# A nanobody against a Pseudoflavonifractor recombinase

The nanobody covers a largely helical surface of a recombinase from Pseudoflavonifractor sp. An176, where exposed aromatic and aliphatic side chains lie beside several arginines. All structures and binding effects described here are computed, not measured.

Target sequence, possibly a single domain: MRAFLYCRVAHDDSFALEHQRFLLQLYATQAGYTIIGAADEYGSGLTLDRPALQKVTEAVVAGKVDVVLVHNLTRIGREWGMTKSYIDLLTRHKVKLLCIRDRLLFDENGAAPILTIKNAECPL

Starting nanobody: EVQLQASGGGLVQAGGSLRLSCAASRSISDMDTFGWYRQAPGKQRELVASIFVSGLPLYPDSVKGRFAISRDNAENTVYLQMNSLKPEDTAVYYCNTFDDDDNQFWGQGTQVTVSS

The predicted pose of the binder on its target:
């Protein structure tokens, strides 16, 4: 699967952001994904109008992505309605969202837990 | 607002084992992630193990298969089992955690020395 990594922290802490990125990279490598891109930012989870998230959206719309990896859902947004709208965007482009902290996969069938790192197409 | 206390370091011969402990001052059952880092003199600090709240561990290739991280929520403690130790593993080992707001908390380091 072709993976795009997205990281966000609420305040200017470069170590926290680098830590988030590194864990996503480790997960993707161990899952056998091809990392095709990554975008990091400091920003509020109260809006989807963020430059790094826009880079994710551009890659998704271009048909280059099979899965977006995030730490958890709050990296996308802190409000469910906006977060769901972004998940719907991904689903319309046949792109999965994988939350590695909670081992949750979102696709056209909804949310499902995953059992193993390898091949997130096999939920519990 | 969590205090971490790392222990279990020491001197060991190559091929030996050590178990490090990271005790937390409060419940860890809802803490996001724990990590073990190491730093040798003159080198940058590097991650050697991480474990998520879900219990999922991640390791860099340098230690994968030799080190095992685990968490025990009942004891508020995270462990690092280090097997097949090499002189290259000699370093000060640190544990840390992140909360839901991305604040980081660090334990004091514990020295691990692996002799040939």
């Amino acid at each position: 699967m072709r993976a795009f990594l997205y990281c966000r922290v609420a305040h200017d802490d470069s170590f926290a952001l680098e830590h988030q990125r590194f864990l996503l990279q480790l997960y993707a490598t161990q899952a056998g994904y091809t990392i095709i891109g990554a975008a990091d930012e400091y920003g509020s989870g109260l809006t989807l109008d963020r430059p790094a998230l826009q880079k994710v959206t551009e890659a998704v719309v271009a048909g280059k992505v099979d899965v977006v990896l995030v730490h958890n859902l709050t990296r996308i947004g802190r409000e469910w309605g906006m977060t769901k709208s972004y998940i719907d965007l991904l689903t319309r482009h046949k792109v999965k969202l994988l939350c590695i902290r909670d081992r949750l996969l979102f696709d056209e069938n909804g949310a499902a837990p995953i059992l193993t790192i390898k091949n997130a197409e096999c939920p519990l | 607002e969590v205090q971490l206390q790392a222990s279990g370091g020491g001197l060991v011969q190559a091929g030996g084992s050590l178990r490090l402990s990271c005790a937390a001052s409060r419940s860890i059952s809802d803490m996001d992630t724990f990590g073990w880092y190491r730093q040798a003199p003159g080198k940058q600090r590097e991650l050697v193990a991480s474990i998520f709240v879900s219990g999922l561990p991640l390791y860099p290739d340098s230690v994968k298969g030799r080190f095992a991280i685990s968490r025990d929520n009942a004891e508020n403690t995270v462990y690092l089992q280090m097997n097949s130790l090499k002189p290259e593993d000699t370093a000060v080992y640190y544990c840390n955690t992140f909360d839901d707001d991305d604040n980081q908390f660090w334990g004091q380091g514990t020295q691990v020395t692996v002799s040939s």

Numbering runs sequentially along each chain and follows no antibody scheme. The binder's CDR2 lies against the target's Leu23, Tyr27, Arg101 and Arg103, while CDR3 reaches Phe15, His19 and Arg75. Every mutation is in the binder, and each mutant is built on and compared with the incumbent, the best design so far.

## CDR2 and the CDR3 contact with His19

Leu56Glu replaces a CDR2 leucine that packs against the target's Tyr27, Arg103 and Ile117. It is predicted to weaken binding. The glutamate forms a salt bridge with Arg103, but this apparently does not repay the lost nonpolar contact with Tyr27 and Ile117.

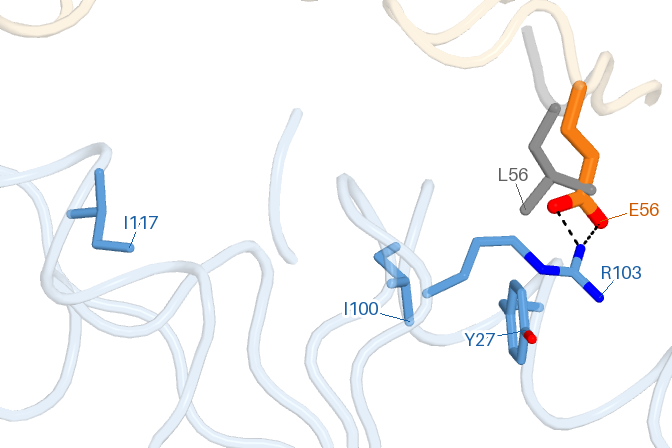
Leu56Glu near the target's Tyr27, Arg103 and Ile117, with the old side chain gray, the new one orange and target residues blue. These views use one predicted model apiece and draw its polar contacts as dashes; some don't hold up in repeat predictions, and the text doesn't count them.

Ser54Trp + Asp101Thr alters a CDR2 serine that hydrogen-bonds to the backbone of the target's Arg101 and touches Arg103, and a CDR3 aspartate paired with the target's Arg78. Computed binding is essentially unchanged, and the starting design stays. Trp54 retains the serine's contacts and also bonds to the target's Ile100 backbone, while Thr101 gives up the salt bridge. Either both changes are tolerated or their effects cancel.

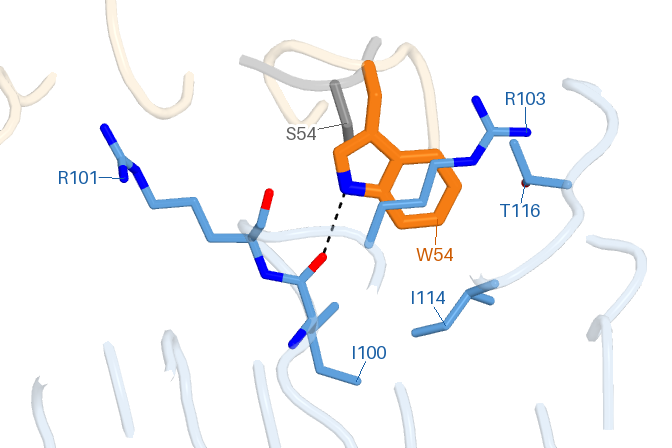
Ser54Trp beside the target's Ile100, Arg101 and Arg103.

Phe98Trp enlarges a CDR3 ring resting on the target's Phe15, Ala16 and His19. The mutant is expected to be a stronger binder and becomes the incumbent. Tryptophan touches the same residues, and its broader ring probably covers this helical patch more fully, although the binder's hydrogen bonds to the target's His11 and Asp13 disappear.

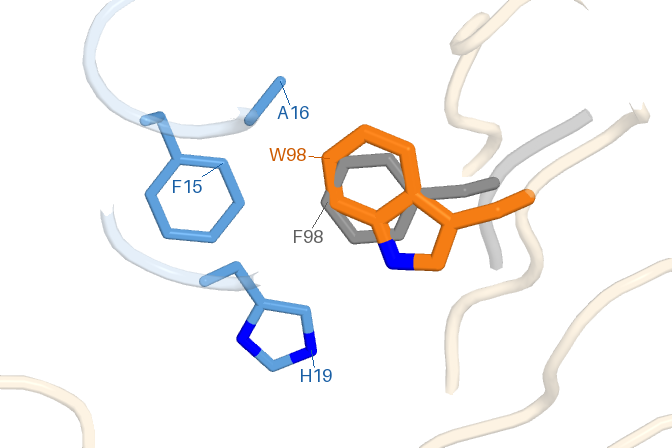
Phe98Trp against the target's Phe15, Ala16 and His19.

Leu56Glu + Trp98Met changes both that tryptophan and the leucine lying on the target's Tyr27, Arg103 and Ile117. Computed binding goes down sharply. Glu56 pairs with Arg103 and bonds to the Ile117 backbone but leaves Tyr27, and Met98 only grazes Ala16 and His19. Packing thins at both sites, so either mutation may contribute.

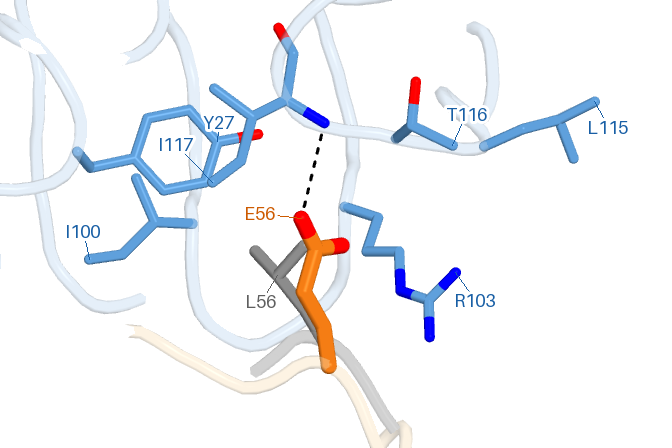
Leu56Glu among the target's Tyr27, Arg103 and Ile117.

## Along the CDR2 face

Ser50Trp puts a large ring in place of a serine that scarcely reaches the target's Leu23. This is predicted to weaken binding greatly. No reliable binding arrangement emerges, perhaps because the space beside Leu23 cannot hold a tryptophan.

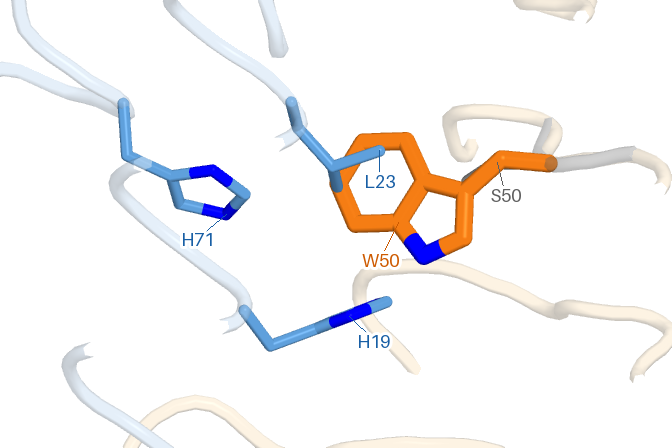
Ser50Trp, laid onto the earlier design's pose, near the target's His19, Leu23 and His71.

Ser50Trp + Ser54Glu combines that mutation with a change to the serine that, in the incumbent, contacts the target's Arg101 backbone, Asp102 and Arg103. The pair is expected to reduce affinity severely. The complex is again too uncertain to interpret, and since Trp50 alone has this effect, little can be learned here about Glu54.

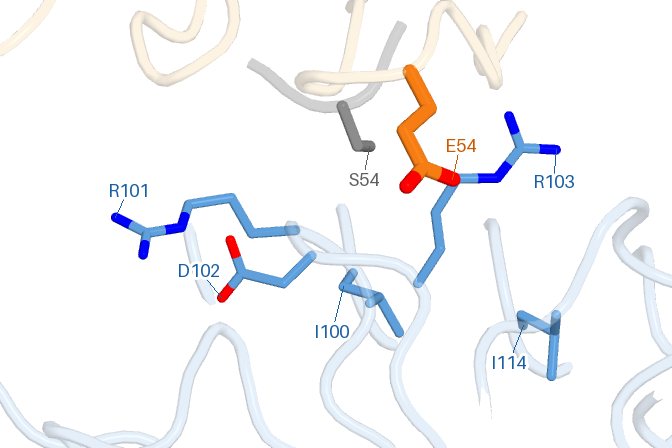
Ser54Glu, laid onto the earlier design's pose, beside the target's Arg101, Asp102 and Arg103.

Ser54Glu + Leu56Glu introduces acids at two CDR2 positions that both touch the target's Arg103. Computed binding falls steeply, and the nanobody has no dependable placement. An arginine might seem to invite acids, but the target's own Asp102 lies beside position 54 and could repel them.

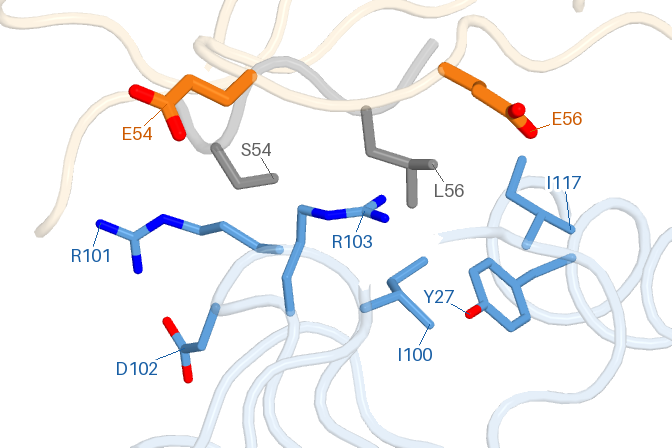
Ser54Glu + Leu56Glu near the target's Tyr27, Asp102, Arg103 and Ile117.

## The Tyr27 patch and the arginines

Leu58Val + Asp102Asn shortens a CDR2 leucine on the target's Leu23 and Tyr27, and neutralizes a CDR3 aspartate that touches the target's Val9 and pairs with Arg75. A weaker binder is expected. Val58 keeps Tyr27 but trades Leu23 for Leu26, while Asn102 rests on Ala16 without the salt bridge. Either loss could account for the decline.

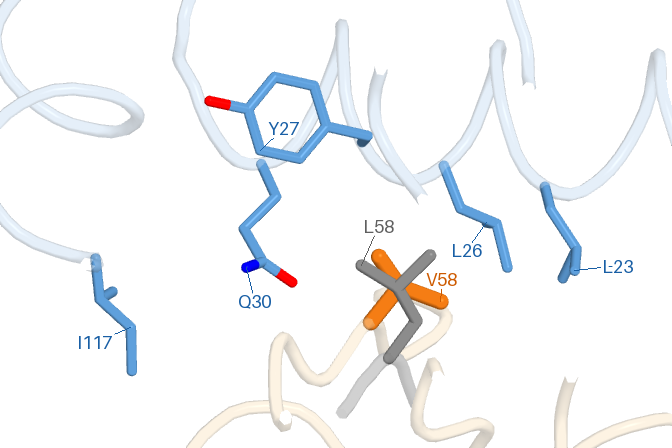
Leu58Val beside the target's Leu23, Leu26 and Tyr27.

Asp32Arg + Val53Ile reverses the charge of a CDR1 aspartate that bonds to the target's His71 and pairs with Arg101, and enlarges a CDR2 valine touching that same arginine. These mutations are predicted to weaken binding drastically. No trustworthy complex results. Repulsion between the new arginine and the target's Arg101 is plausible, though Ile53 is not tested separately.

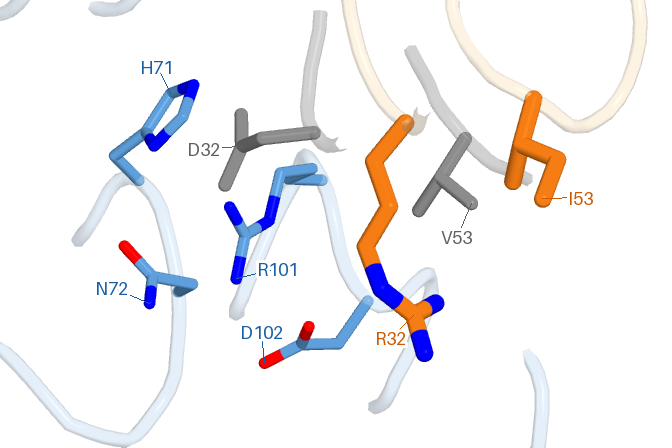
Asp32Arg + Val53Ile near the target's His71 and Arg101.

Leu56Glu is next tested alone on the Trp98 incumbent, where the leucine still contacts the target's Tyr27, Arg103 and Ile117. Computed binding goes far down, leaving the binder's position uncertain. Together with the earlier Glu56 mutants, this suggests that nonpolar packing matters more here than a charge complementary to Arg103.

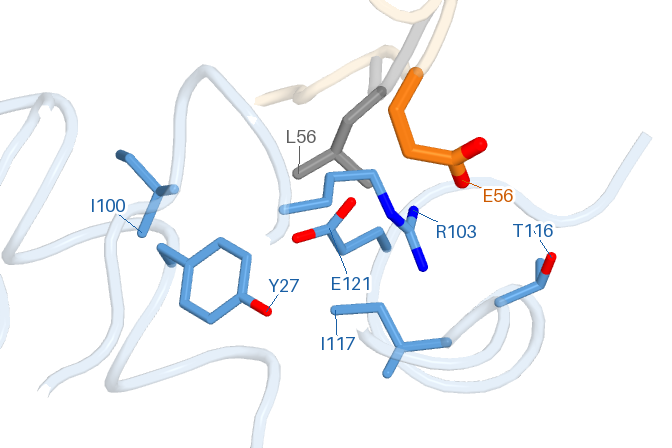
Leu56Glu near the target's Tyr27, Ile100, Arg103 and Ile117.

Asp102Tyr + Gln104Ile replaces the CDR3 partner of the target's Arg75 and a glutamine lying on the target's Phe15. The expected result is much lower affinity. Tyr102 packs against Val9, Gln20, His71 and Arg75 and hydrogen-bonds to His71, while Ile104 touches Phe15 and Ala16. The contacts look generous, but they may not make up for the missing salt bridge.

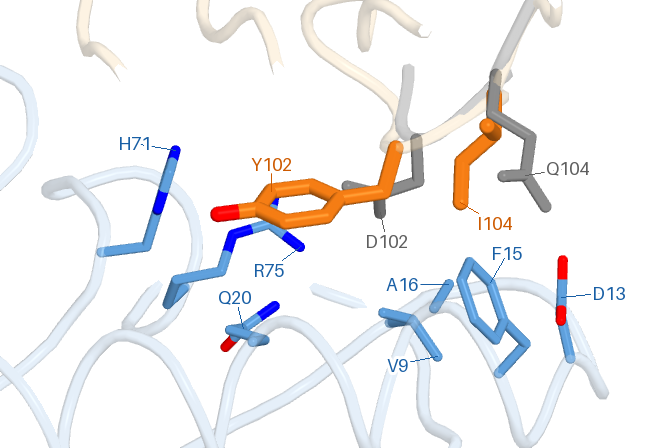
Asp102Tyr + Gln104Ile among the target's Val9, Phe15, Ala16, His71 and Arg75.

Ser54His + Leu58Thr changes the serine bonded to the target's Arg101 backbone and the leucine on its Leu23 and Tyr27. This is expected to be a far weaker binder. The nanobody docks differently, with His54 against the target's Leu73, Arg78, Glu79 and Trp80, and Thr58 just brushing Leu104. Those contacts belong to another arrangement and cannot show which mutation unsettles the original.

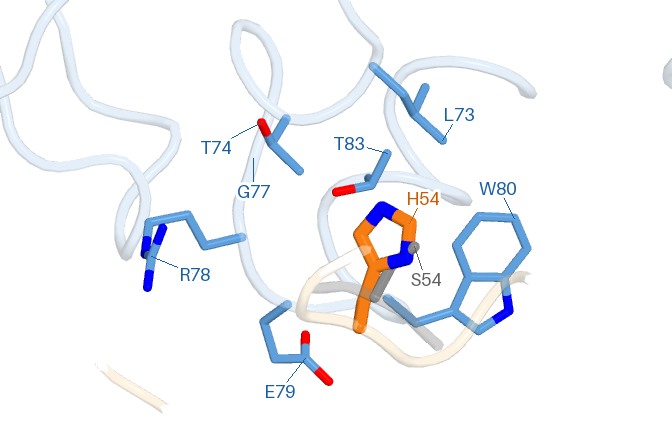
Ser54His by the target's Leu73, Arg78, Glu79 and Trp80, with the old binder laid onto the new pose.

Asp32Gln swaps the CDR1 acid that engages the target's His71 and Arg101 for a longer, neutral amide. Computed binding drops substantially. Gln32 still touches Arg101 but has neither the salt bridge nor the hydrogen bond to His71. As with the Arg32 mutant, the site appears to need a short acid.

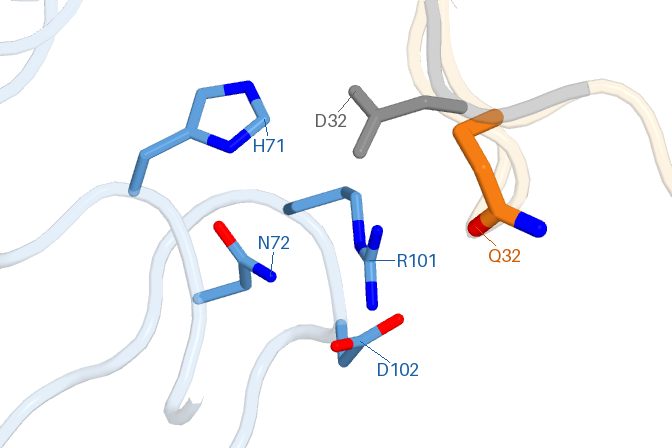
Asp32Gln beside the target's His71 and Arg101.

Ser54Glu now stands alone, replacing the serine beside the target's Arg101, Asp102 and Arg103. It is predicted to weaken binding markedly, with no convincing complex. Because the Trp54 double mutant holds its ground, size seems a less likely cause than negative charge near the target's Asp102.

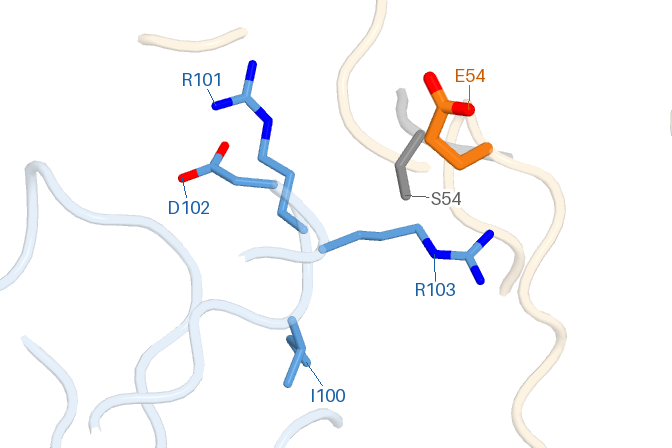
Ser54Glu next to the target's Arg101, Asp102 and Arg103.

Asp102Tyr by itself replaces the binder's aspartate that touches the target's Val9 and pairs with Arg75. Affinity is expected to fall a long way. Tyrosine packs against Arg75 and hydrogen-bonds to it, but has no negative charge to offer. Every mutant with a neutral residue here loses ground, which points to the salt bridge as the useful feature.

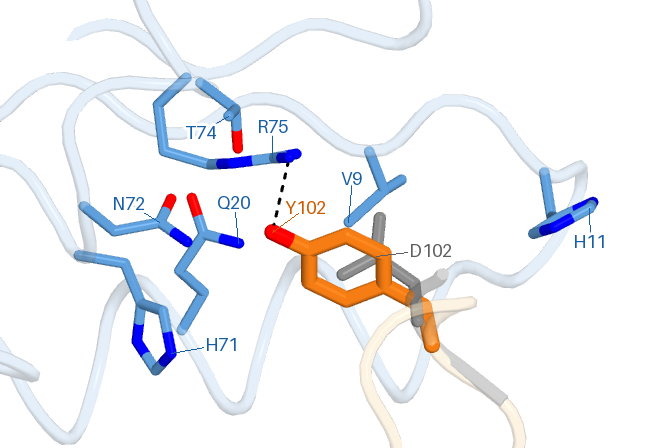
Asp102Tyr near the target's Val9, His71 and Arg75.

Asp32Ala + Leu58Val trims the binder's contact with the target's His71 and Arg101, along with its contact with Leu23 and Tyr27. Computed binding goes down heavily, and the docking becomes unreliable. The Gln32 result suggests that losing the acid could be enough, so the effect of Val58 remains unknown.

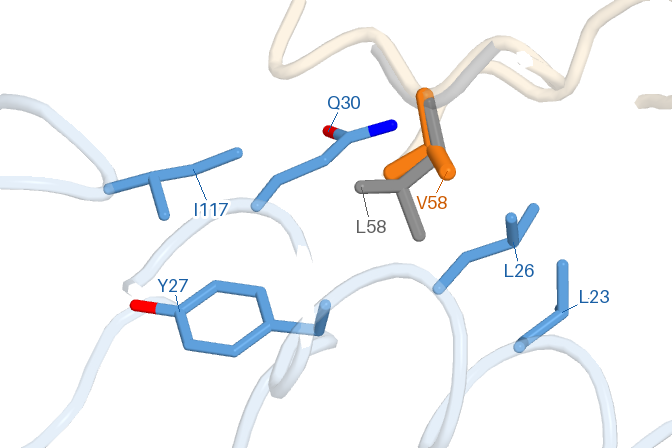
Leu58Val, laid onto the earlier design's pose, near the target's Leu23, Leu26 and Tyr27.

## Around Phe15 and Arg101

Gln104Ser shortens the CDR3 glutamine that rests on the target's Phe15. The mutant is expected to be a much weaker binder. Ser104 hydrogen-bonds to the target's Asp13 instead, and the binder's Trp98 also loses touch with Phe15. Disturbed packing may contribute, but the contacts do not clearly explain so large a change.

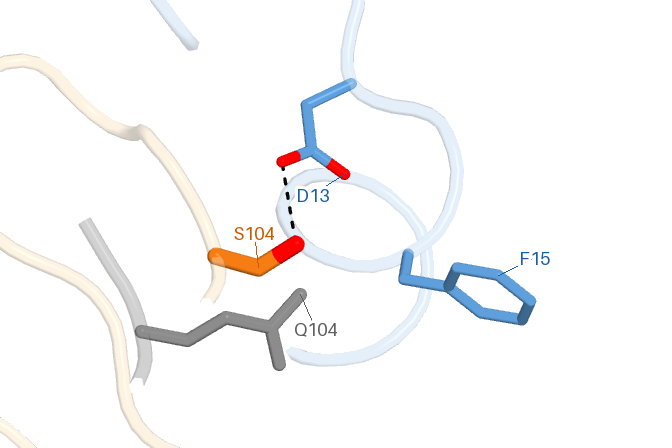
Gln104Ser beside the target's Asp13 and Phe15.

Gly55Ala + Asp100Phe adds a methyl group at a CDR2 position that only skims the target's Arg103, and replaces a CDR3 aspartate paired with the target's Arg101. The combination is predicted to strengthen binding and becomes the incumbent. Ala55 still hardly reaches Arg103, while Phe100 packs against Arg101. An aromatic ring can lie favorably along an arginine, whose charge is still met by the binder's Asp32, and alanine may stiffen CDR2. Neither mutation is tested alone, so the gain belongs to the pair. It comes even though the binder's Gln104 and Trp106 leave the target's Phe15.

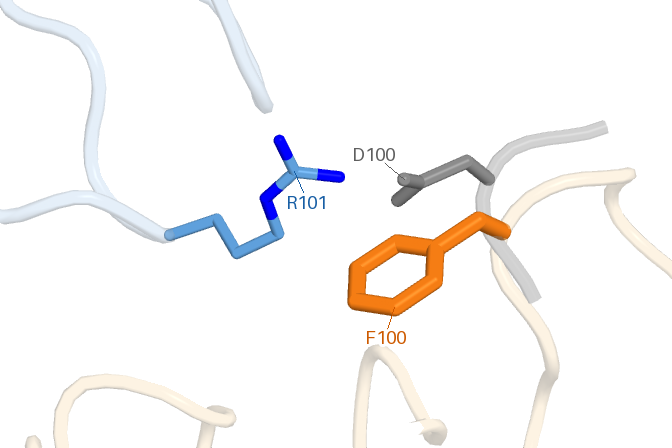
Asp100Phe against the target's Arg101.

## The resulting complex

The best design overall carries Gly55Ala + Phe98Trp + Asp100Phe. It is expected to be a far stronger binder than the starting nanobody, and its interface is predicted with confidence.

Final nanobody: EVQLQASGGGLVQAGGSLRLSCAASRSISDMDTFGWYRQAPGKQRELVASIFVSALPLYPDSVKGRFAISRDNAENTVYLQMNSLKPEDTAVYYCNTWDFDDNQFWGQGTQVTVSS

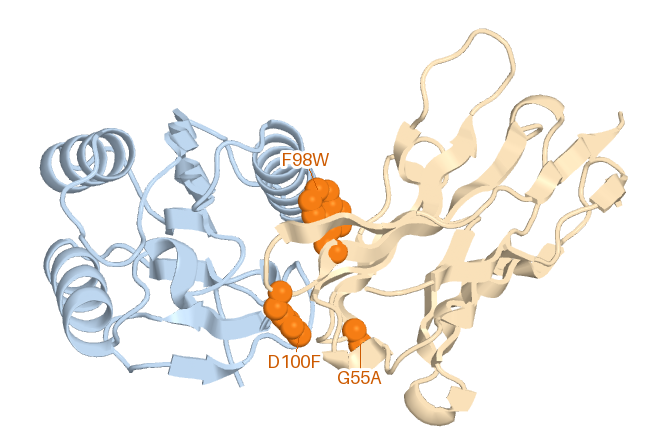
The whole final complex, with the target pale blue, the binder pale orange and side chains that differ from the start as orange spheres.

## What this target wants from a binder

The predictions favor broad nonpolar contact along the target's helical face. Tryptophan at binder position 98 covers Phe15, Ala16 and His19, and in the final complex also hydrogen-bonds to His19. Leucine suits position 56, against the target's Tyr27 and Arg103. The binder's Phe52 and Leu58 complete the packing around the target's Leu23, although neither is tested by a single mutation.

Acids are favored at specific places: binder position 32, facing the target's His71 and Arg101, and binder position 102, facing Arg75. Position 100 can do without its acid, since phenylalanine there is favored in combination with Ala55. Serine at position 54 supplies a hydrogen bond to the target's backbone, and glutamine is preferred to serine at 104.

The predictions argue against glutamate at binder positions 54 and 56, tryptophan at 50, and removal of the negative charge at 32 or 102. On this surface, a nearby arginine is not sufficient reason to add an acid, especially at the cost of nonpolar packing.